# An antibody Fv against a DUF3127 domain-containing protein

The surface this binder covers is a stretch of strand and loop rich in valine and leucine, bordered by a second loop that carries aspartates and a histidine. It belongs to a DUF3127 domain-containing protein from unclassified Bacteroidales. All structures and binding outcomes here are computed, not measured.

Target sequence: MEIIGKIVVVLPVQTGANKSGKAWSKQVYVLEETDARYPQKVVFELFGEQRIKDADLHIDEVVKLYFSIDGSEYNGKWYSKNNGFRVEKQ

Starting Fv: VH: EVQLQESGAELVRPGTSVKMSCKAAGYTSSYDYFGWVKQRPGHGLEWIGDIYEDLGLTNYNEKFKGKATLTADTSSSTAYMQLSSLTSEDSALYYCARGNYYQTYGFEYWGQGTLVTVSA VL: DIVMTQSPASLSASVGETVTITCRASENVRHHLTWYQQKQGKSPQLLVYNAAKLAEGVPSRFSGSGSGTQFSLKINSLQPEDFGSYYCQHRYYTPSTFGTGTKLEIK

This is the structural model for those sequences.
């Protein structure tokens, strides 16, 4: 899935380690649609230190986001998240 | 007046829980969020976590996961923090704070603090 | 966790002097650094955000500078009301961390 919009939120990078001690990173962003009658805000995440570093996203940048939607269950509740896998600065 | 009003001081026993509140008075925006900060004499300031109620997100300092639970009520512009399984290490002044995640990497407004004293 | 180290830990200066407080991050925090002032018995107050931007209502005698791992807060023409403690904070990684603090005393 693809969307074009302005980065309006860049939250702090979250870091941790899995049970085997392998480090992980993720970062949550919000993209606000451009040129839409009813602009939507898309909360998305980038996973992995290299993906975050390569994207190098800053507030007010207009980007094309390529993302997938994923559903998951945790503690009996279903959640949906938007996984960014490619970002192109416009 | 645009201020953060925190709930009153708490004197509690070890092993119990406490829930404190922080009400934001005044204008709310689509980019506002609450944060919580612990201050003890000689230990400086420690970030506990943030709650982004309009995004449905809560970020915790791993040190405080299981200790602190952050919630919010958007209709009353009130944030809550519950501390569980209290010990003497939890005796501190707890600030709520408010920031704007669109433009600012920091807290613009701070409450007066909620003093928690854990005494056997 | 990113360690934020402030220098000096305490400082005495006279009214009218210029002082500089530094903050060093153990890792690159870009420009995601904020300075607060905390007067005795009061809540922290925002002084500088995004490394160098003055908060609304903060006197122009305050200025912030730096990026990455080294940051400074400069106070020109020190006034009696500037007495208190100063803290830096980064918000680039979780956990966000505060500096060790600098206590400023007016002679």
């Amino acid at each position: 899935m693809e969307i074009i919009g302005k980065i309006v939120v860049v939250l702090p990078v979250q870091t941790g380690a899995n049970k085997s001690g392998k480090a992980w990173s993720k970062q949550v962003y919000v993209l606000e649609e451009t040129d839409a009658r009813y602009p939507q805000k898309v909360v998305f995440e980038l996973f992995g230190e290299q993906r975050i570093k390569d994207a190098d996203l800053h507030i007010d940048e207009v980007v094309k986001l390529y993302f997938s939607i994923d559903g998951s269950e945790y503690n009996g509740k279903w959640y949906s998240k938007n996984n960014g896998f490619r970002v192109e600065k416009q | 007046e645009v201020q953060l009003q925190e709930s009153g001081a708490e004197l509690v026993r070890p092993g119990t829980s406490v829930k404190m509140s922080c009400k934001a008075a005044g204008y709310t925006s689509s980019y506002d969020y609450f944060g919580w900060v612990k201050q003890r004499p000689g230990h400086g300031l420690e970030w506990i976590g943030d709650i982004y109620e309009d995004l449905g997100l809560t970020n915790y300092n791993e040190k405080f996961k299981g200790k602190a639970t952050l919630t919010a009520d958007t209709s009353s512009s009130t944030a809550y923090m519950q501390l569980s399984s209290l010990t003497s290490e939890d005796s501190a002044l707890y600030y709520c704070a408010r920031g704007n995640y669109y433009q600012t990497y920091g807290f613009e407004y701070w409450g007066q603090g909620t003093l928690v004293t854990v005494s056997a | 966790d990113i360690v934020m180290t402030q220098s000096p830990a305490s400082l005495s200066a006279s009214v009218g002097e210029t002082v500089t407080i530094t903050c060093r991050a153990s890792e690159n925090v870009r420009h995601h650094l904020t300075w607060y002032q905390q007067k005795q018995g009061k809540s922290p107050q925002l002084l500088v955000y995004n490394a160098a931007k003055l908060a609304e209502g903060v006197p122009s005698r305050f200025s912030g500078s730096g990026s990455g791992t080294q940051f400074s807060l400069k106070i020109n023409s020190l006034q009696p009301e500037d007495f208190g403690s100063y803290y830096c904070q980064h918000r680039y990684y979780t956990p966000s961390t505060f500096g060790t603090g600098t206590k400023l005393e007016i002679k």

Binder residues carry H: or L: for the heavy or light chain, and target residues have no prefix. Numbering runs sequentially along each chain, without an antibody numbering scheme. Each variant is made from the current lead, initially the starting Fv, and compared with it.

## Along the stretch from Val8 to Thr15

What happens with arginine in place of H:Tyr52, a CDR-H2 residue that rests against Leu11? Predicted binding is sharply reduced. The complex cannot be modelled with confidence, so no new contacts can be described, but a flexible, charged side chain is probably a poor partner for leucine.

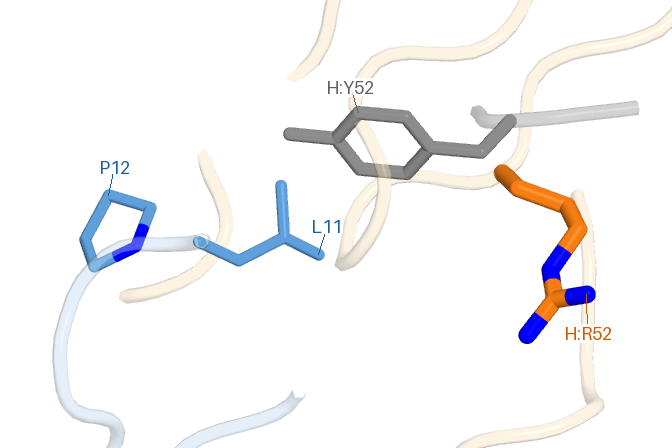
Arginine in place of H:Tyr52 near Leu11 and Pro12, with the old side chain gray, the new one orange and target residues blue, as in all close-ups. The close-ups each come from a single predicted structure, whose polar contacts are dashed; the description keeps to bonds found in a majority of the models.

In CDR-L3, L:Thr94 forms a backbone-to-backbone hydrogen bond with Val13 and lies against Gln14. How does aspartate fare there? The substitution is predicted to be deleterious. Both contacts survive and the binder's backbone adds a hydrogen bond to Thr15, so the contacts do not explain the decline. Partly burying a charge may be the cost.

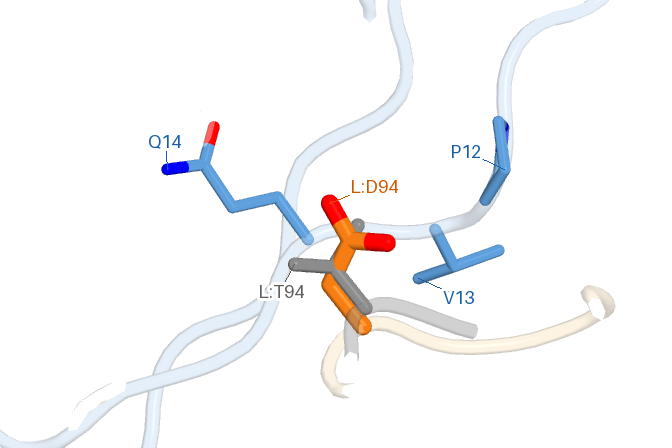
Aspartate in place of L:Thr94, beside Pro12, Val13 and Gln14.

What about phenylalanine in place of H:Tyr31, the CDR-H1 residue touching Val8? The modelled interface deteriorates. The new ring finds no lasting contact, and L:Thr94 leaves Gln14, although H:Leu55 reaches Val43 and H:Tyr102 reaches Glu32 and Lys41. The hydroxyl may help position the original ring.

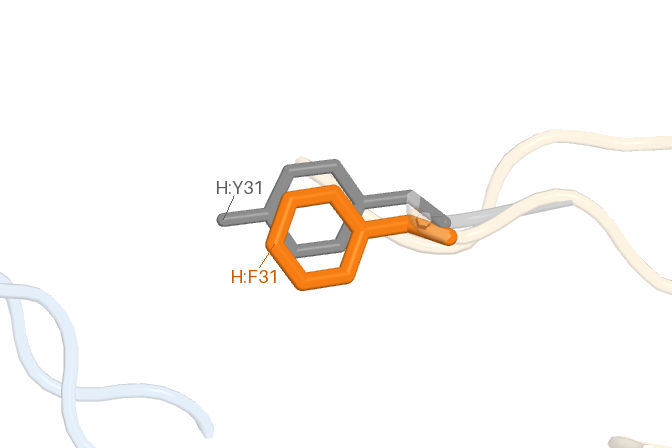
Phenylalanine in place of H:Tyr31, with the old binder overlaid on the new pose and no target residue close enough to draw.

## The heavy chain over the hydrophobic patch

H:Tyr102, in CDR-H3, sits against Val8 and Ile59 and hydrogen-bonds to Asp60. What does isoleucine do in its place? The predicted effect is strongly negative, and no reliable binding pose emerges. Isoleucine keeps the hydrophobic character but lacks the ring's reach and the hydroxyl, either of which could matter.

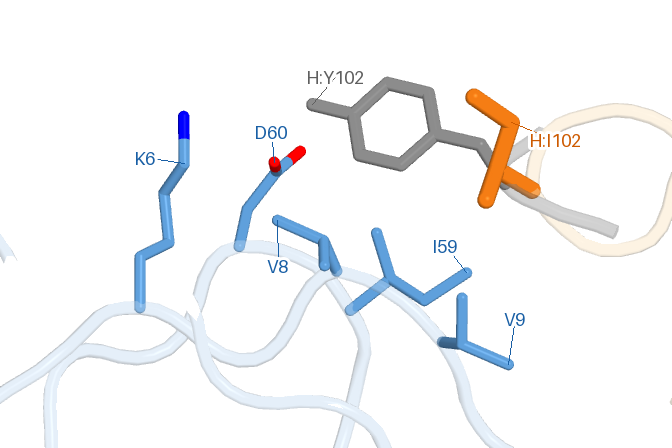
Isoleucine in place of H:Tyr102, with Val8, Ile59 and Asp60 among the nearby residues.

Further along CDR-H3, H:Tyr105 only grazes Val10 and Ile59. What if it becomes methionine? Predicted binding is reduced. Methionine makes no consistent contact with the target, which suggests that tyrosine contributes more than its light touch implies, perhaps by supporting the loop.

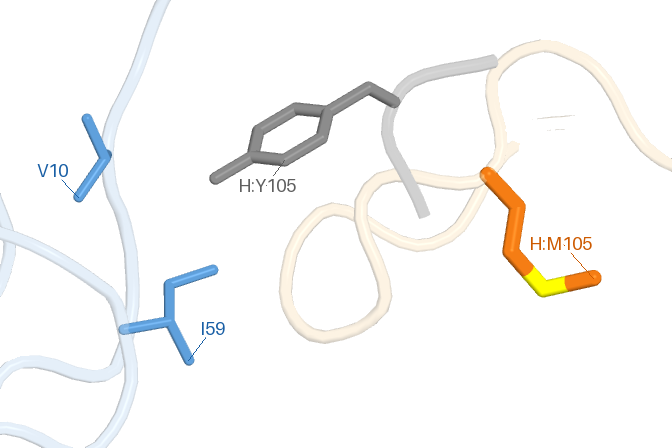
Methionine in place of H:Tyr105, near Val10 and Ile59.

How does the interface respond to serine in place of H:Tyr101, a CDR-H3 residue lying against Val9? The substitution is predicted to be neutral, and it is not kept. Serine hydrogen-bonds to the backbone of Val8, H:Tyr52 takes over contact with Val9, and H:Tyr31 engages Glu32 and Lys41. These gains plausibly offset the missing ring.

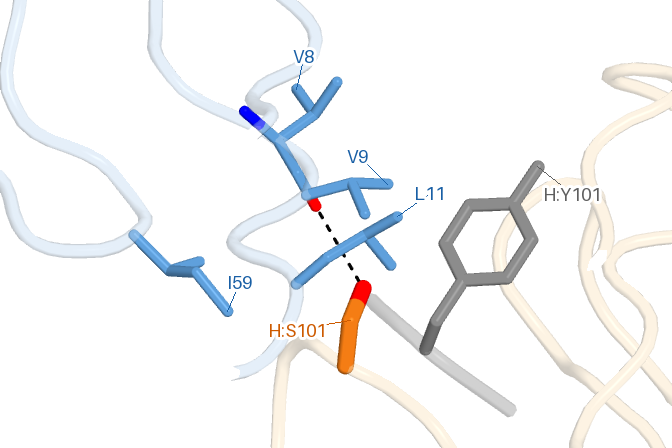
Serine in place of H:Tyr101, with Val8, Val9, Leu11 and Ile59.

What does phenylalanine do in place of H:Tyr105, with its faint contacts to Val10 and Ile59? The predicted effect is negative. The ring now settles against Leu11 and Pro12, so added hydrophobic contact is not enough. Since methionine also falls short, the tyrosine hydroxyl may be what this position needs.

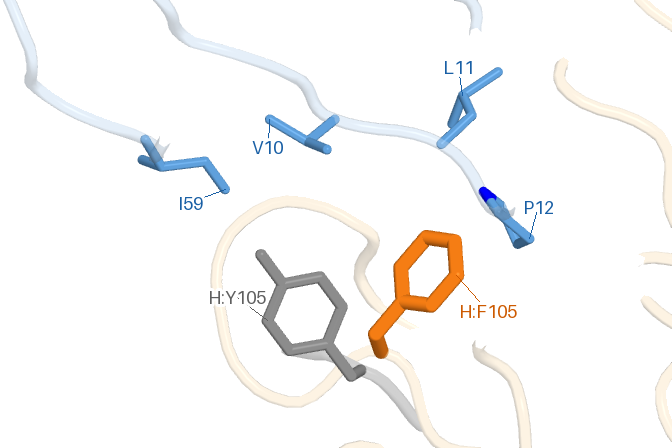
Phenylalanine in place of H:Tyr105, among Val10, Leu11, Pro12 and Ile59.

And phenylalanine in place of H:Tyr52, the partner of Leu11? The modelled interface deteriorates. Phenylalanine keeps Leu11 and adds Val9, but H:Tyr102 loses Val8. Taken with the arginine variant, this suggests that the site prefers the whole tyrosine side chain, though the hydroxyl has no evident target partner.

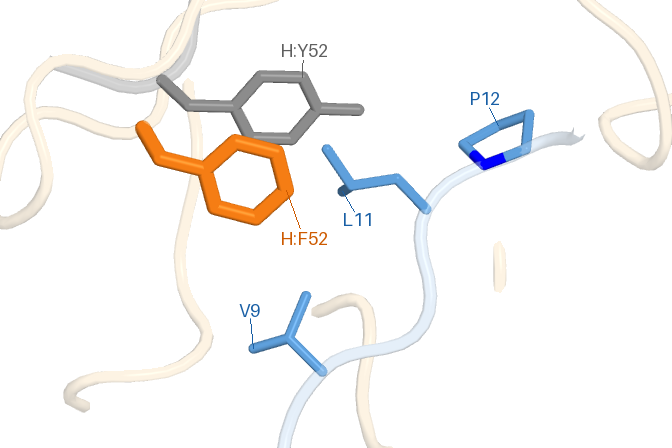
Phenylalanine in place of H:Tyr52, beside Val9, Leu11 and Pro12.

## The light-chain loops

L:Arg30, in CDR-L1, forms a salt bridge with Asp56 and leans on His58. What follows when valine replaces it? Predicted binding is reduced. Valine keeps neither contact, presumably because it is too short to reach this loop and has no charge to pair with the aspartate.

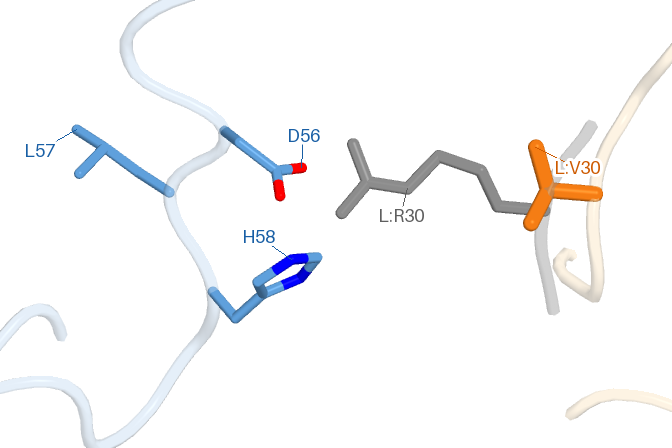
Valine in place of L:Arg30, opposite Asp56, Leu57 and His58.

What is the effect of asparagine in place of L:Tyr93, the CDR-L3 residue covering Val13 and Thr15? It is predicted to be deleterious. Asparagine holds no stable contact, the binder shifts on the target, and L:Thr94 loses Gln14. A short polar side chain seems unable to cover the valine.

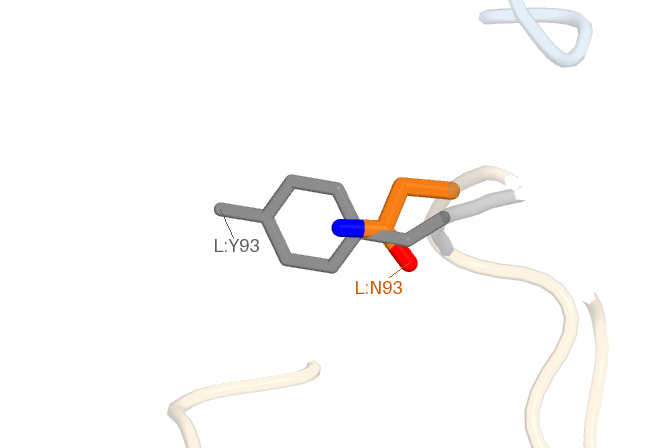
Asparagine in place of L:Tyr93, with the old binder overlaid on the new pose and no target residue close enough to draw.

Also in CDR-L3, L:Arg91 just brushes Pro12. How does glutamine fare in its place? The modelled interface improves, and this variant becomes the current lead. Glutamine also barely reaches Pro12, and the contact changes lie elsewhere. H:Gln103 now lies against Val8 and forms a backbone-to-backbone hydrogen bond with it, and H:Leu55 meets Val43, while L:Tyr93 loses Thr15 and L:Thr94 loses Gln14. Removing a bulky, charged side chain may let the neighboring CDR-H3 settle more closely.

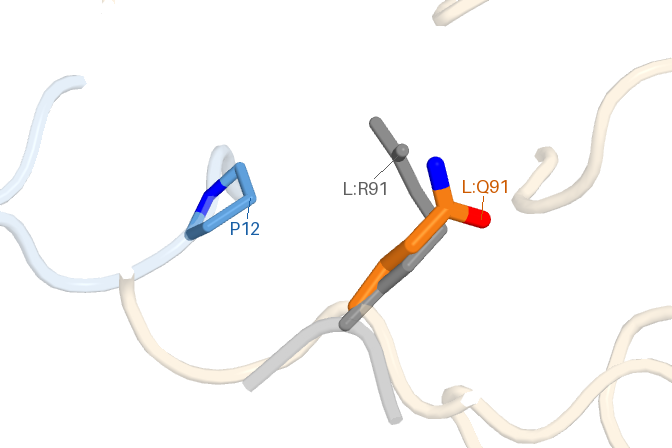
Glutamine in place of L:Arg91, next to Pro12.

With L:Gln91 carried forward, what happens with methionine in place of L:Tyr93, which now rests only on Val13? Predicted binding is improved, giving a new current lead with both substitutions. Methionine keeps the Val13 contact, and L:Thr94 gains a hydrogen bond to the backbone of Thr15. H:Asn59 gives up its hydrogen bond to Gln14, and L:His32 leaves Val10. Unlike asparagine, methionine offers a long nonpolar surface, and it may fit around the valine more easily than a rigid ring.

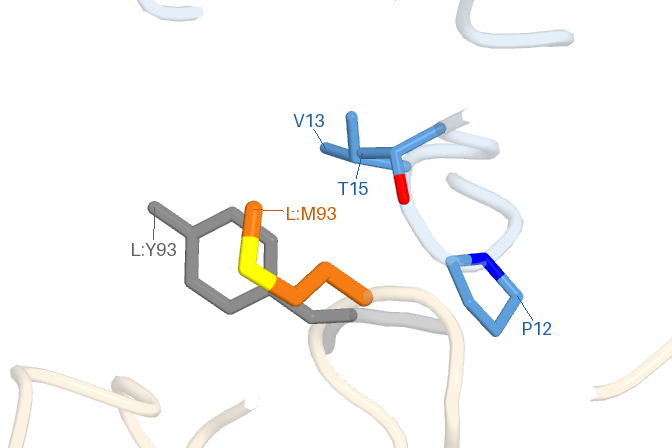
Methionine in place of L:Tyr93, with Pro12, Val13 and Thr15.

In this lead, L:Arg30 hydrogen-bonds to the backbone of Leu57 as well as contacting Asp56 and His58. What does tyrosine do there? The predicted effect is strongly negative. Tyrosine makes no lasting contact, H:Leu55 loses Val43, and H:Tyr105 loses Ile59. With both a small and a large uncharged replacement faring poorly, arginine's charge and hydrogen-bonding reach look like the important features.

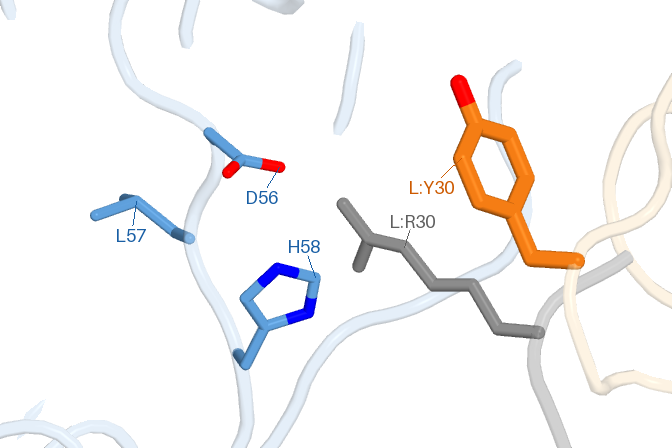
Tyrosine in place of L:Arg30, opposite Asp56, Leu57 and His58.

## CDR-H3 against the strand edge

H:Tyr105 now hydrogen-bonds to the backbone of Val10 and lies against Ile59. What if proline takes its place? The modelled interface deteriorates severely. Proline has no persistent contact, and H:Gln103 loses its hold on Val8 and Ile59, although H:Asn59 regains its bond to Gln14. Like methionine and phenylalanine, proline lacks the hydroxyl, and its constrained backbone may also distort the loop.

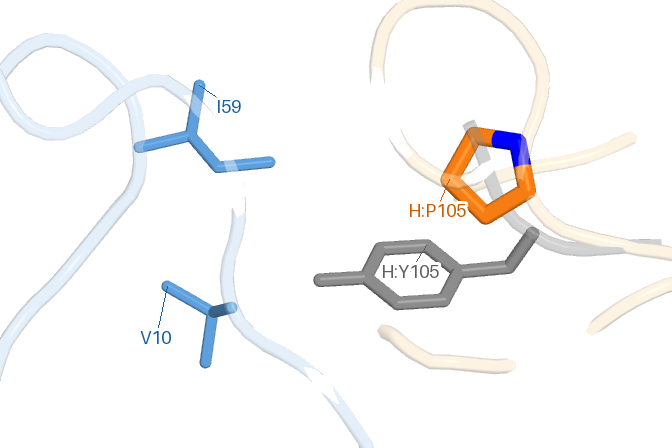
Proline in place of H:Tyr105, near Val10 and Ile59.

How does glycine fare in place of H:Gln103, which pairs with the backbone of Val8, touches Val8 and Ile59, and hydrogen-bonds to Asp60? It is predicted to be highly deleterious. All those contacts go, even the backbone bond that glycine could in principle make. H:Leu55 loses Val43, H:Tyr105 loses Ile59 and the L:Arg30 salt bridge breaks, while the bond from H:Asn59 to Gln14 returns. The glutamine side chain probably anchors a loop that glycine leaves too flexible.

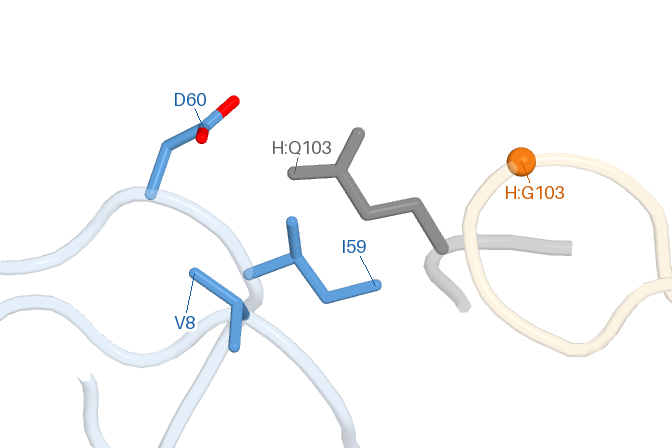
Glycine in place of H:Gln103, with Val8, Ile59 and Asp60.

Its neighbor H:Thr104 has no regular contact with the target. What does serine do in its place? Predicted binding is greatly reduced. Serine makes no regular contact either, but H:Gln103 loses both its packing and its backbone bond with Val8, and H:Leu55 loses Val43. The effect appears indirect: threonine's extra methyl group may help hold CDR-H3 in shape.

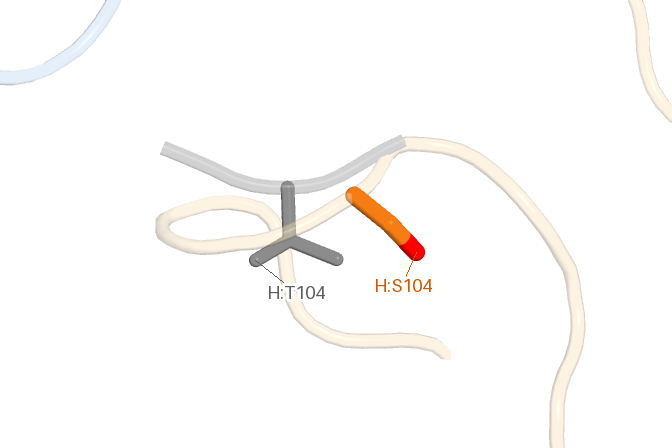
Serine in place of H:Thr104, with no target residue close enough to draw.

## What the target asks of a binder

The best design overall has glutamine in place of L:Arg91 and methionine in place of L:Tyr93. Its predicted binding is greatly improved over the start, and its modelled interface carries moderate confidence.

Final Fv: VH: EVQLQESGAELVRPGTSVKMSCKAAGYTSSYDYFGWVKQRPGHGLEWIGDIYEDLGLTNYNEKFKGKATLTADTSSSTAYMQLSSLTSEDSALYYCARGNYYQTYGFEYWGQGTLVTVSA VL: DIVMTQSPASLSASVGETVTITCRASENVRHHLTWYQQKQGKSPQLLVYNAAKLAEGVPSRFSGSGSGTQFSLKINSLQPEDFGSYYCQHQYMTPSTFGTGTKLEIK

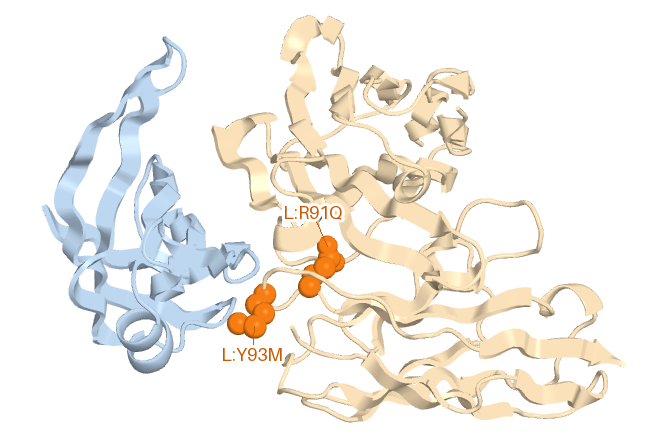
The whole final complex, with the target pale blue, the binder pale orange and the side chains that differ from the start as orange spheres.

The predictions favor a binder that covers the hydrophobic stretch from Val8 to Val13 while hydrogen-bonding to its backbone. CDR-H3 carries much of this, with tyrosine at H:102 against Val8, glutamine at H:103 bridging Val8, Ile59 and Asp60, and tyrosine at H:105 reaching the Val10 backbone. Threonine at H:104 seems to support them. Tyrosine is also preferred at H:52, over Leu11, and at H:31, whereas H:101 tolerates serine.

In the light chain, the models favor arginine at L:30 to pair with Asp56, neutral glutamine at L:91, and flexible, nonpolar methionine at L:93 over Val13. Threonine at L:94 bonds to Val13 and Thr15.

The predictions argue against adding charge at H:52 or L:94, removing it at L:30, or putting a short polar residue at L:93. They also disfavor glycine at H:103, proline at H:105, and the seemingly mild trims of tyrosine to phenylalanine at H:31, H:52 and H:105 and of threonine to serine at H:104.